# Designing a minibinder against Clp protease

The target is Clp protease from Actinomadura.

Target sequence: MGRTYVDSVLVRAAEEARGRGARLTEAEHLLLALAAEAEGDAPDLLSPAGLDRRAVERALAREFEDGLAAAGVSVADRELLEPRGSARNPSDMGESGRRVLEVAMTLARKRDLGPAHILLGLLELKVGTVPRAFALAGVDVDDLKARTLAVLDERGKTD

Starting binder sequence: SSAKKAQQDLLIALQMILKYFPKKQKKKQVKKQKKKAKKELKKVKKAGDKTAVKRLKKILKLLNKFNPKMSESELKALMTEVDQFLVEVA

A model of the two together, with the target as the first chain:
């Protein structure tokens, strides 16, 4: 049986999570996986919003530092956090990642899901790391959502 | 507004603690957040903000669920509860 886009993006998101020392694959790892795609709907939608891979990484780094500040963790205490690049395999989905997939699966069958479905799931998140990162990157979420819905509508016409 | 921000910060802090801190540090940091939450609860009770009181009591309940001997599956379940309540408070 061939690998679906969803299976492929989940593998890539798990690799992103592992490289960042995360315990679980979360929505931000799906976003990093999409931002890393060389061609197709993900870069076509993300690039005009200023969301290349580096911009996503910068926004996530800023969101992480803001989160540490909320917890009262000083810069000196950062070395107490778990090491990055752990050998652990974080293929288990966290709540935010699961929520993205739930939204995507309301739109189409698993075998028919593509990057625009995943992106819409990311854009529908109301709280958490990804919405905070979008805000820090200055993303117009309503505009990006409208463009993503337009791509999904056009693809529905060809299916 | 100020009470809502404090509630969000407590939940974000708990989320960060559960996601990133090693086991030894989780206990210490959860204790710090419990103290902050109790202080904030006194403030909102004095102000008569009943919605904020209910939310802070639930935040304290989540903080009290943490146990340094929790399994990975129990930690995952607690993280899920925190994420779900953060959605509700937003």
């Amino acid at each position: 049986m061939g690998r679906t886009y969803v299976d492929s993006v989940l593998v890539r998101a798990a690799e992103e999570a592992r490289g960042r020392g995360a315990r679980l694959t979360e929505a931000e790892h799906l976003l990093l996986a999409l931002a890393a795609e060389a061609e197709g709907d993900a870069p076509d939608l993300l690039s005009p919003a200023g969301l290349d891979r580096r911009a996503v990484e910068r926004a996530l780094a800023r969101e992480f530092e803001d989160g540490l500040a909320a917890a009262g963790v000083s810069v000196a205490d950062r070395e107490l956090l778990e090491p990055r690049g752990s050998a652990r395999n974080p293929s288990d989905m966290g709540e935010s990642g699961r929520r993205v997939l739930e939204v995507a699966m309301t739109l189409a069958r698993k075998r028919d899901l593509g990057p625009a479905h995943i992106l819409l799931g990311l854009l529908e998140l109301k709280v958490g790391t990804v919405p905070r990162a979008f805000a820090l990157a200055g993303v117009d979420v309503d505009d990006l959502k409208a463009r993503t819905l337009a791509v999904l509508d056009e693809r529905g016409k060809t299916d | 507004s100020s009470a809502k921000k404090a509630q969000q910060d407590l939940l974000i802090a708990l989320q960060m603690i559960l996601k990133y801190f090693p086991k030894k540090q989780k206990k210490k940091q959860v204790k710090k957040q419990k103290k902050k939450a109790k202080k904030e609860l006194k403030k909102v009770k004095k102000a008569g903000d009943k919605t904020a009181v209910k939310r802070l009591k639930k935040i304290l309940k989540l903080l009290n669920k943490f146990n340094p001997k929790m399994s990975e599956s129990e930690l995952k379940a607690l993280m899920t509860e925190v994420d779900q309540f953060l959605v509700e408070v937003a």

Every structure and change in binding described here is a computed prediction, not a measurement.

## A13→E, K36→Y, K76→R and L86→D

Can these binder replacements be regarded as beneficial for engaging the target?

Prediction: No, they are highly detrimental, and the starting binder remains the parent sequence.

Originally, binder A13, K76 and L86 rest against target A71, L24 and V127, respectively. The new design cannot be placed reliably, so its contacts are unknown. Putting acids against nonpolar partners may be costly, but no single replacement can be blamed.

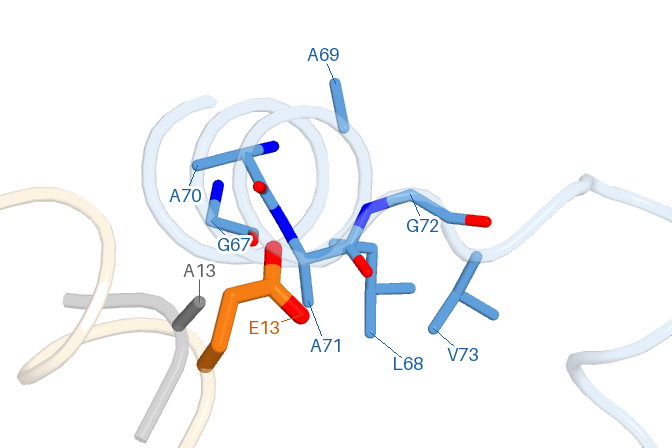
A13→E is overlaid on the earlier pose near target A70, A71 and V73, with the old side chain gray, the new one orange and target residues blue. Dashes in these pictures mark polar contacts in a single prediction; the text counts only contacts that most of the models share.

## E72→I, T80→K, D83→R and L86→F

Does this design gain or lose affinity compared with the parent sequence?

Prediction: Neither; computed affinity is roughly conserved, and the replacements are not kept.

Binder I72 gives up a salt bridge to target R23, while D83→R removes an acid near target E26. Binder R83 and F86 both lie against target V127. Gains and losses may cancel.

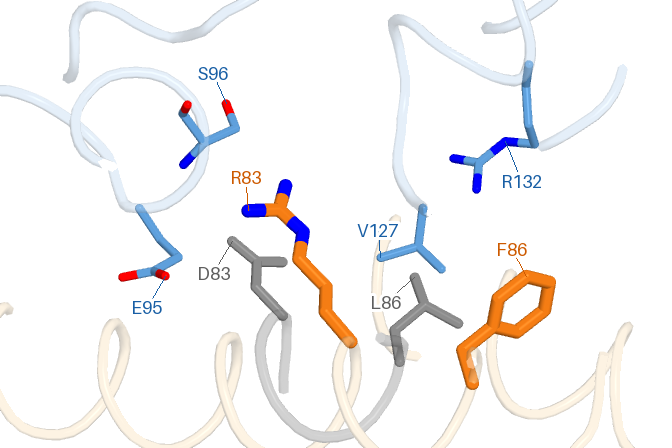
D83→R and L86→F are shown with target E95, S96, V127 and R132.

## I12→Y, K19→R, Y20→V and A90→L

Does binding drop with these replacements?

Prediction: No, modelled binding holds about steady, and the parent sequence stays.

Binder R19 trades lysine's salt bridge with target E28 for a hydrogen bond to target T129. Binder Y12, V20 and L90 retain their target partners R132, F64 and V127, which may explain the tolerance.

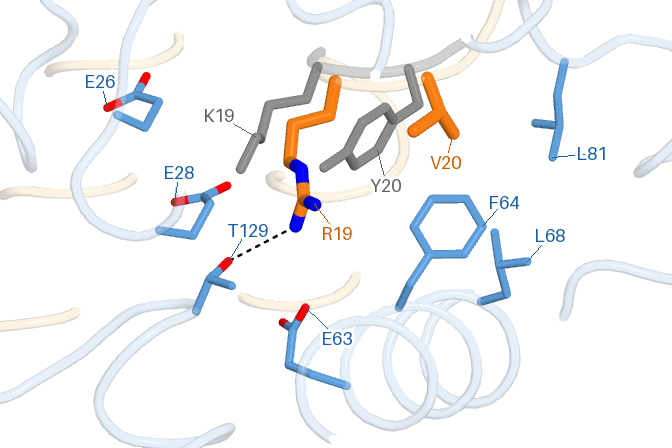
Y20→V and K19→R appear with target E28, F64, L81 and T129.

## M16→F and V87→F

Do two phenylalanines benefit engagement of the target?

Prediction: Yes, they are beneficial, and this design becomes the parent sequence.

In the binder's fourth helix, V87 reaches only target V127, whereas F87 also meets target E95, S96, R99 and L125. In the first helix, binder F16 keeps target F64 and G67 but loses L68. The larger ring at 87 plausibly fills space that valine leaves empty, although the replacements are not tested separately.

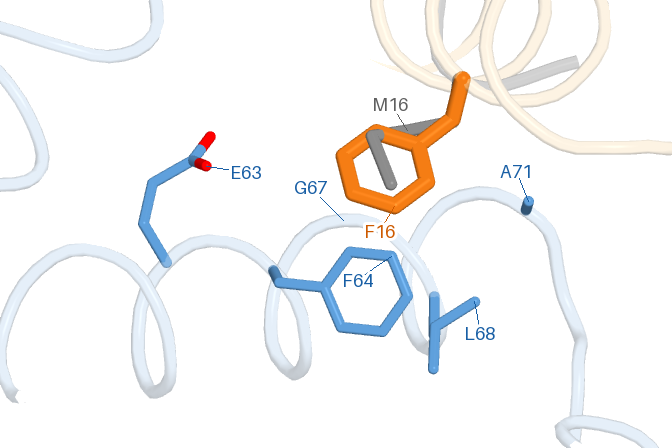
M16→F is shown with target F64, G67 and L68.

## K19→I, Q25→Y and A90→G

Is affinity gained or lost with this design?

Prediction: A great deal of computed affinity is lost, so the parent sequence stands.

Binder K19 forms salt bridges with target E26 and E28 and a backbone hydrogen bond with target R23; isoleucine holds none of them. Binder G90 also lets go of target V127, while Y25 settles against target L80. Removing a positive charge beside two acids is a likely contributor.

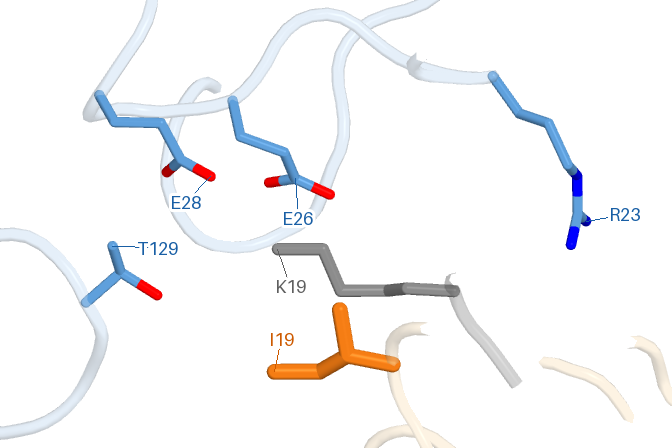
K19→I appears with target R23, E26, E28 and T129.

## K19→N and D83→N

Does binding drop when both positions become asparagine?

Prediction: Yes, it is expected to drop, and neither replacement is kept.

Binder N19 hydrogen-bonds to target R23 but cannot form lysine's salt bridges. Binder N83 stays against target E95 and removes a like-charge pairing with target E26. Any relief there seems too small to offset the lost ion pairs.

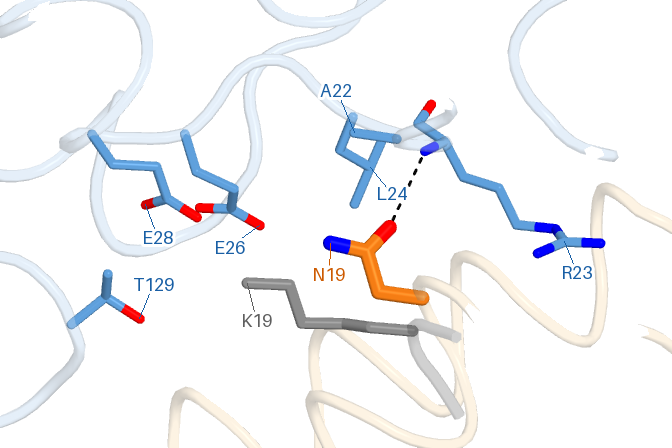
K19→N is shown with target A22, R23, E26 and E28.

## D83→E and A90→E

Can these two glutamates be considered beneficial?

Prediction: No, they are detrimental, and the parent sequence is retained.

The longer binder E83 adds hydrogen bonds to target S96, though it remains near the acidic target E26. At the binder's tip, E90 puts a charge against nonpolar target V127, and binder K19 loses its backbone bond to target R23. These costs may outweigh the new bonds.

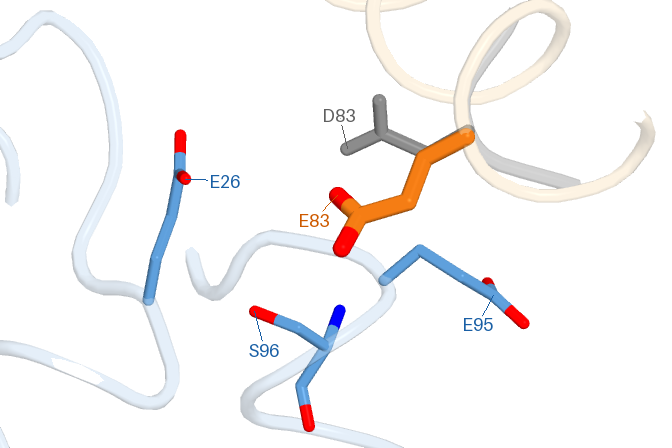
D83→E appears with target E26, E95 and S96.

## F16→R, K32→L and L86→E

Does this design gain or lose affinity relative to the parent sequence?

Prediction: It gains modelled affinity, and all three replacements carry forward.

Binder R16 still leans on target F64 and adds a salt bridge to target E63, despite lying near the positive target R132. Where L86 only grazes target V127, binder E86 rests against it and pairs with R132. Binder L32 makes no lasting contact. Matching the two target charges probably helps, even though binder K19 loses its bridge to target E28.

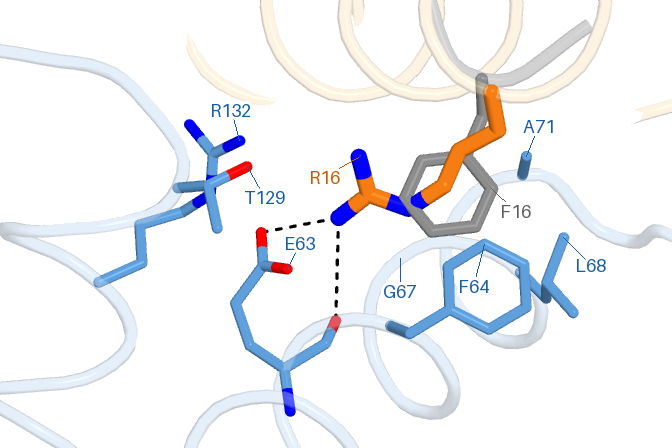
F16→R is shown with target E63, F64 and R132.

## K5→S, I12→T, L18→M and K76→A

Does binding fall after these replacements?

Prediction: Yes, computed binding falls, and the design is set aside.

Binder K76 lies along target R23 and L24 and forms a salt bridge with target D92, all beyond alanine's reach. Binder T12 still meets target R132, while positions 5 and 18 make little or no contact before or after. Shortening the lysine is the most visible cost, though it is not isolated.

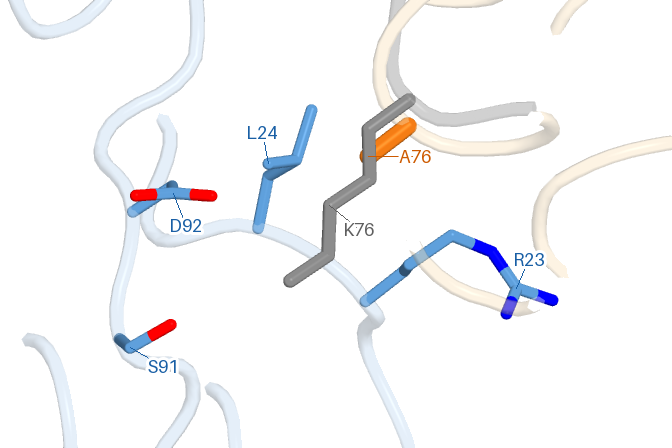
K76→A appears with target R23, L24 and D92.

## Q29→F and E86→T

Is this pair beneficial for engaging the target?

Prediction: No, it is detrimental, so the parent sequence continues.

In the binder's second helix, F29 turns a glancing contact with target V73 into packing against V73 and D77. Binder T86, however, loses the salt bridge to target R132 and only skims target V127. The extra packing apparently cannot make up for the glutamate.

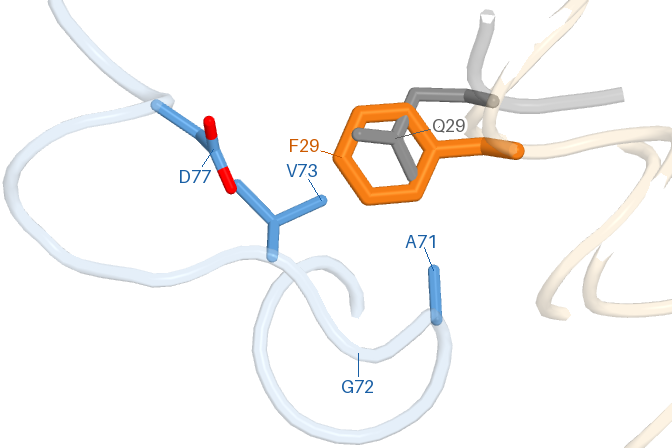
Q29→F is shown with target V73 and D77.

## Q33→M, M79→E, D83→E and A90→Y

Does this combination gain affinity or lose it?

Prediction: It is expected to gain affinity, and it becomes the parent sequence.

Binder E79 exchanges methionine's packing against target R23 and L24 for a salt bridge with R23, and binder E83 reaches the backbone of target S96. Binder M33 loses a hydrogen bond to target A71, and Y90 hardly meets target V127. The new polar contacts may explain the gain, but D83→E also appears in an earlier losing design, so it guarantees nothing.

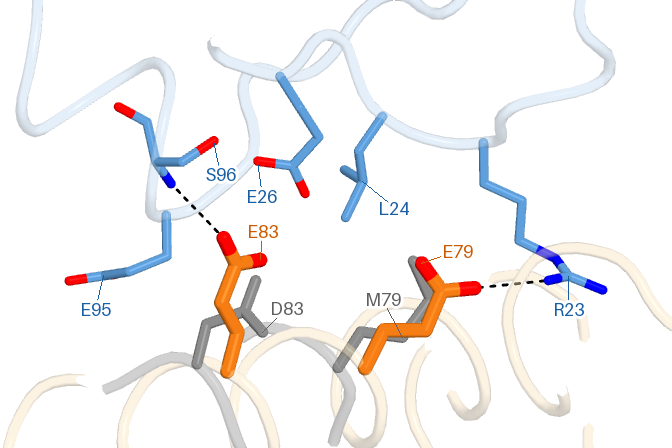
D83→E and M79→E appear with target R23, E26, E95 and S96.

## I12→A, F21→M and E86→Y

Does binding drop in this design?

Prediction: Yes, modelled binding drops sharply, and nothing carries forward.

Binder A12 loses target G67 and scarcely reaches target R132. In the binder's loop, M21 keeps target L68 but loses V73. Binder Y86 lies against target V127 and G128, without the salt bridge to R132. Thinner packing and the missing charge probably compound each other.

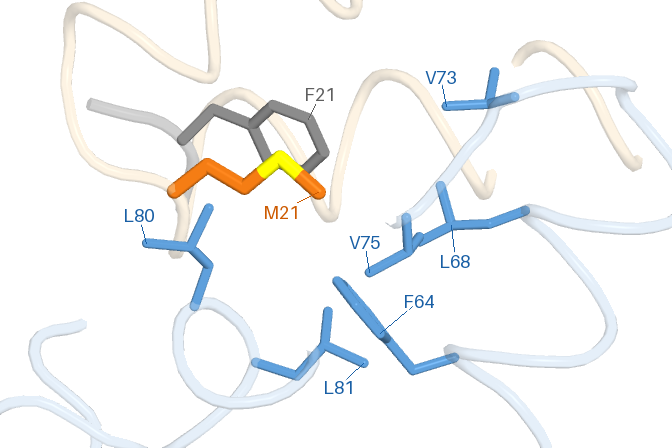
F21→M is shown with target F64, L68 and V73.

## K36→R, E83→R, E86→V and Y90→I

Can these replacements be counted as beneficial?

Prediction: No, they are strongly detrimental, and the parent sequence remains.

In the parent sequence, binder K36 and E83 bond to the target backbone at A71 and S96, and E86 pairs with target R132. No dependable arrangement emerges for the new design. Arginine at 83 is tolerated in an earlier combination, so losing E86 is the more consistent suspect, though the cause is unresolved.

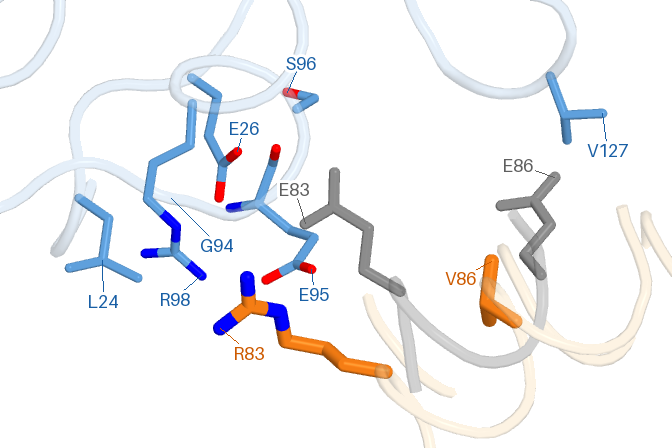
E83→R and E86→V appear with target E26, E95, S96 and V127.

## R16→A and F87→V

Is affinity gained or lost with these smaller side chains?

Prediction: Computed affinity falls steeply, and both replacements are discarded.

Binder A16 touches only target G67, giving up the salt bridge to target E63 and packing against F64 and L68. Binder V87 retains only target V127 from the ring's broad footprint. Both losses plausibly matter, in unknown proportions.

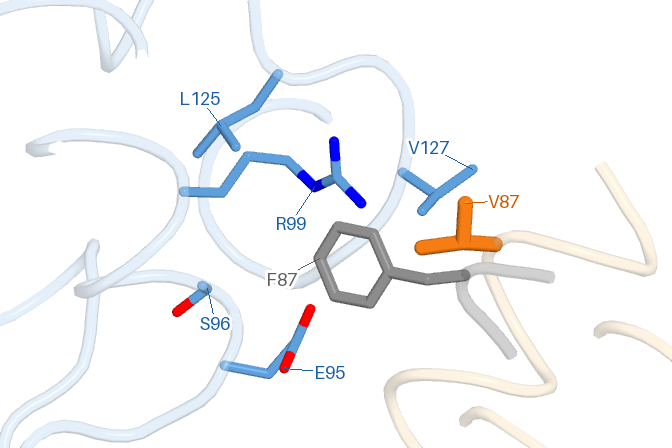
F87→V is shown with target E95, S96, R99, L125 and V127.

## P22→G, E83→D, E86→L and F87→A

Does binding decline with this set?

Prediction: Yes, it is expected to decline greatly, leaving the parent sequence in place.

Binder P22 ordinarily rests on target L80, while binder E83, E86 and F87 engage the target surface around S96, V127 and R132. The new design's placement is too uncertain to read contacts from. Stripping both the ring and a salt bridge from the fourth helix is a reasonable explanation.

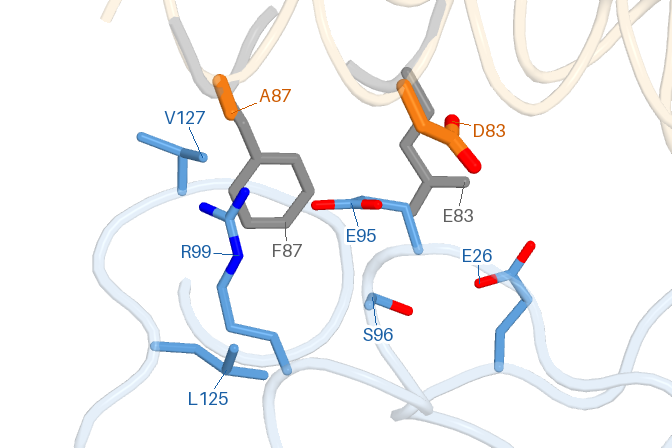
F87→A and E83→D appear with target E95, S96, R99 and V127.

## Y20→F, F21→Y and F87→Y

Are these aromatic exchanges beneficial for engagement?

Prediction: No, they are detrimental, and they are not adopted.

Binder F20 keeps target F64 but loses A22. Binder Y21 trades target V73 for L81 and a bond to the S74 backbone. Binder Y87 preserves its packing and adds a bond to the backbone of target V127. These contacts do not clearly explain the decline.

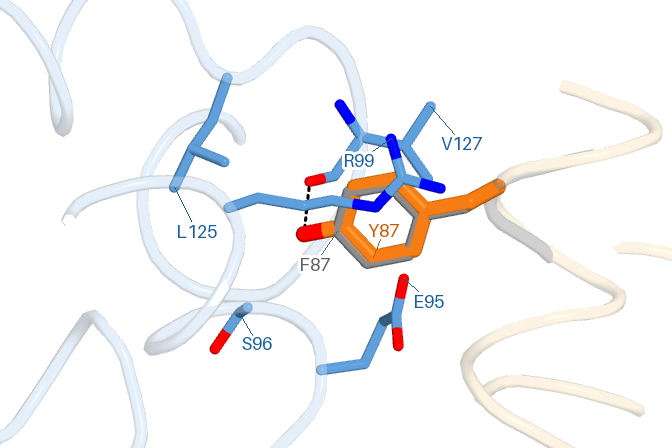
F87→Y is shown with target E95, R99, L125 and V127.

## What this target wants from a binder

The best design overall carries M16→R, K32→L, Q33→M, M79→E, D83→E, L86→E, V87→F and A90→Y. It is predicted to bind far better than the starting binder, with a confidently modelled interface.

Final binder sequence: SSAKKAQQDLLIALQRILKYFPKKQKKKQVKLMKKKAKKELKKVKKAGDKTAVKRLKKILKLLNKFNPKMSESELKALETEVEQFEFEVY

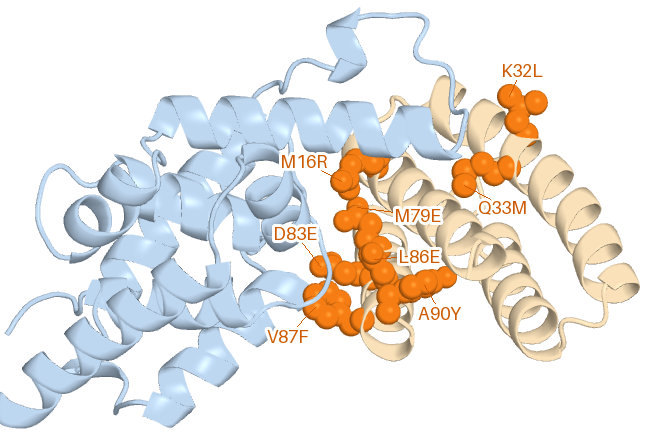
The whole final complex shows the target in pale blue and the binder in pale orange, with side chains that differ from the start as orange spheres.

Because replacements always come in groups, each preference is an inference. On the binder's fourth helix, the predictions favor phenylalanine at 87 against target E95, S96, R99, L125 and V127, with glutamate at 86 for target R132. They also favor lysine at 76 for target D92, glutamate at 79 for target R23 and, less certainly, glutamate at 83 for target S96.

On the binder's first helix and the following loop, they favor a bulky residue at 12 against target R132, arginine at 16 for target E63 and F64, a positive charge at 19 near target E26, and phenylalanine at 21 against target L68 and V73. Binder L32, M33 and Y90 make little contact and may be passengers.

The predictions argue against shrinking binder positions 12, 16 and 87, removing the charges at 19, 76 and 86, and assuming that an extra hydrogen bond makes a better design.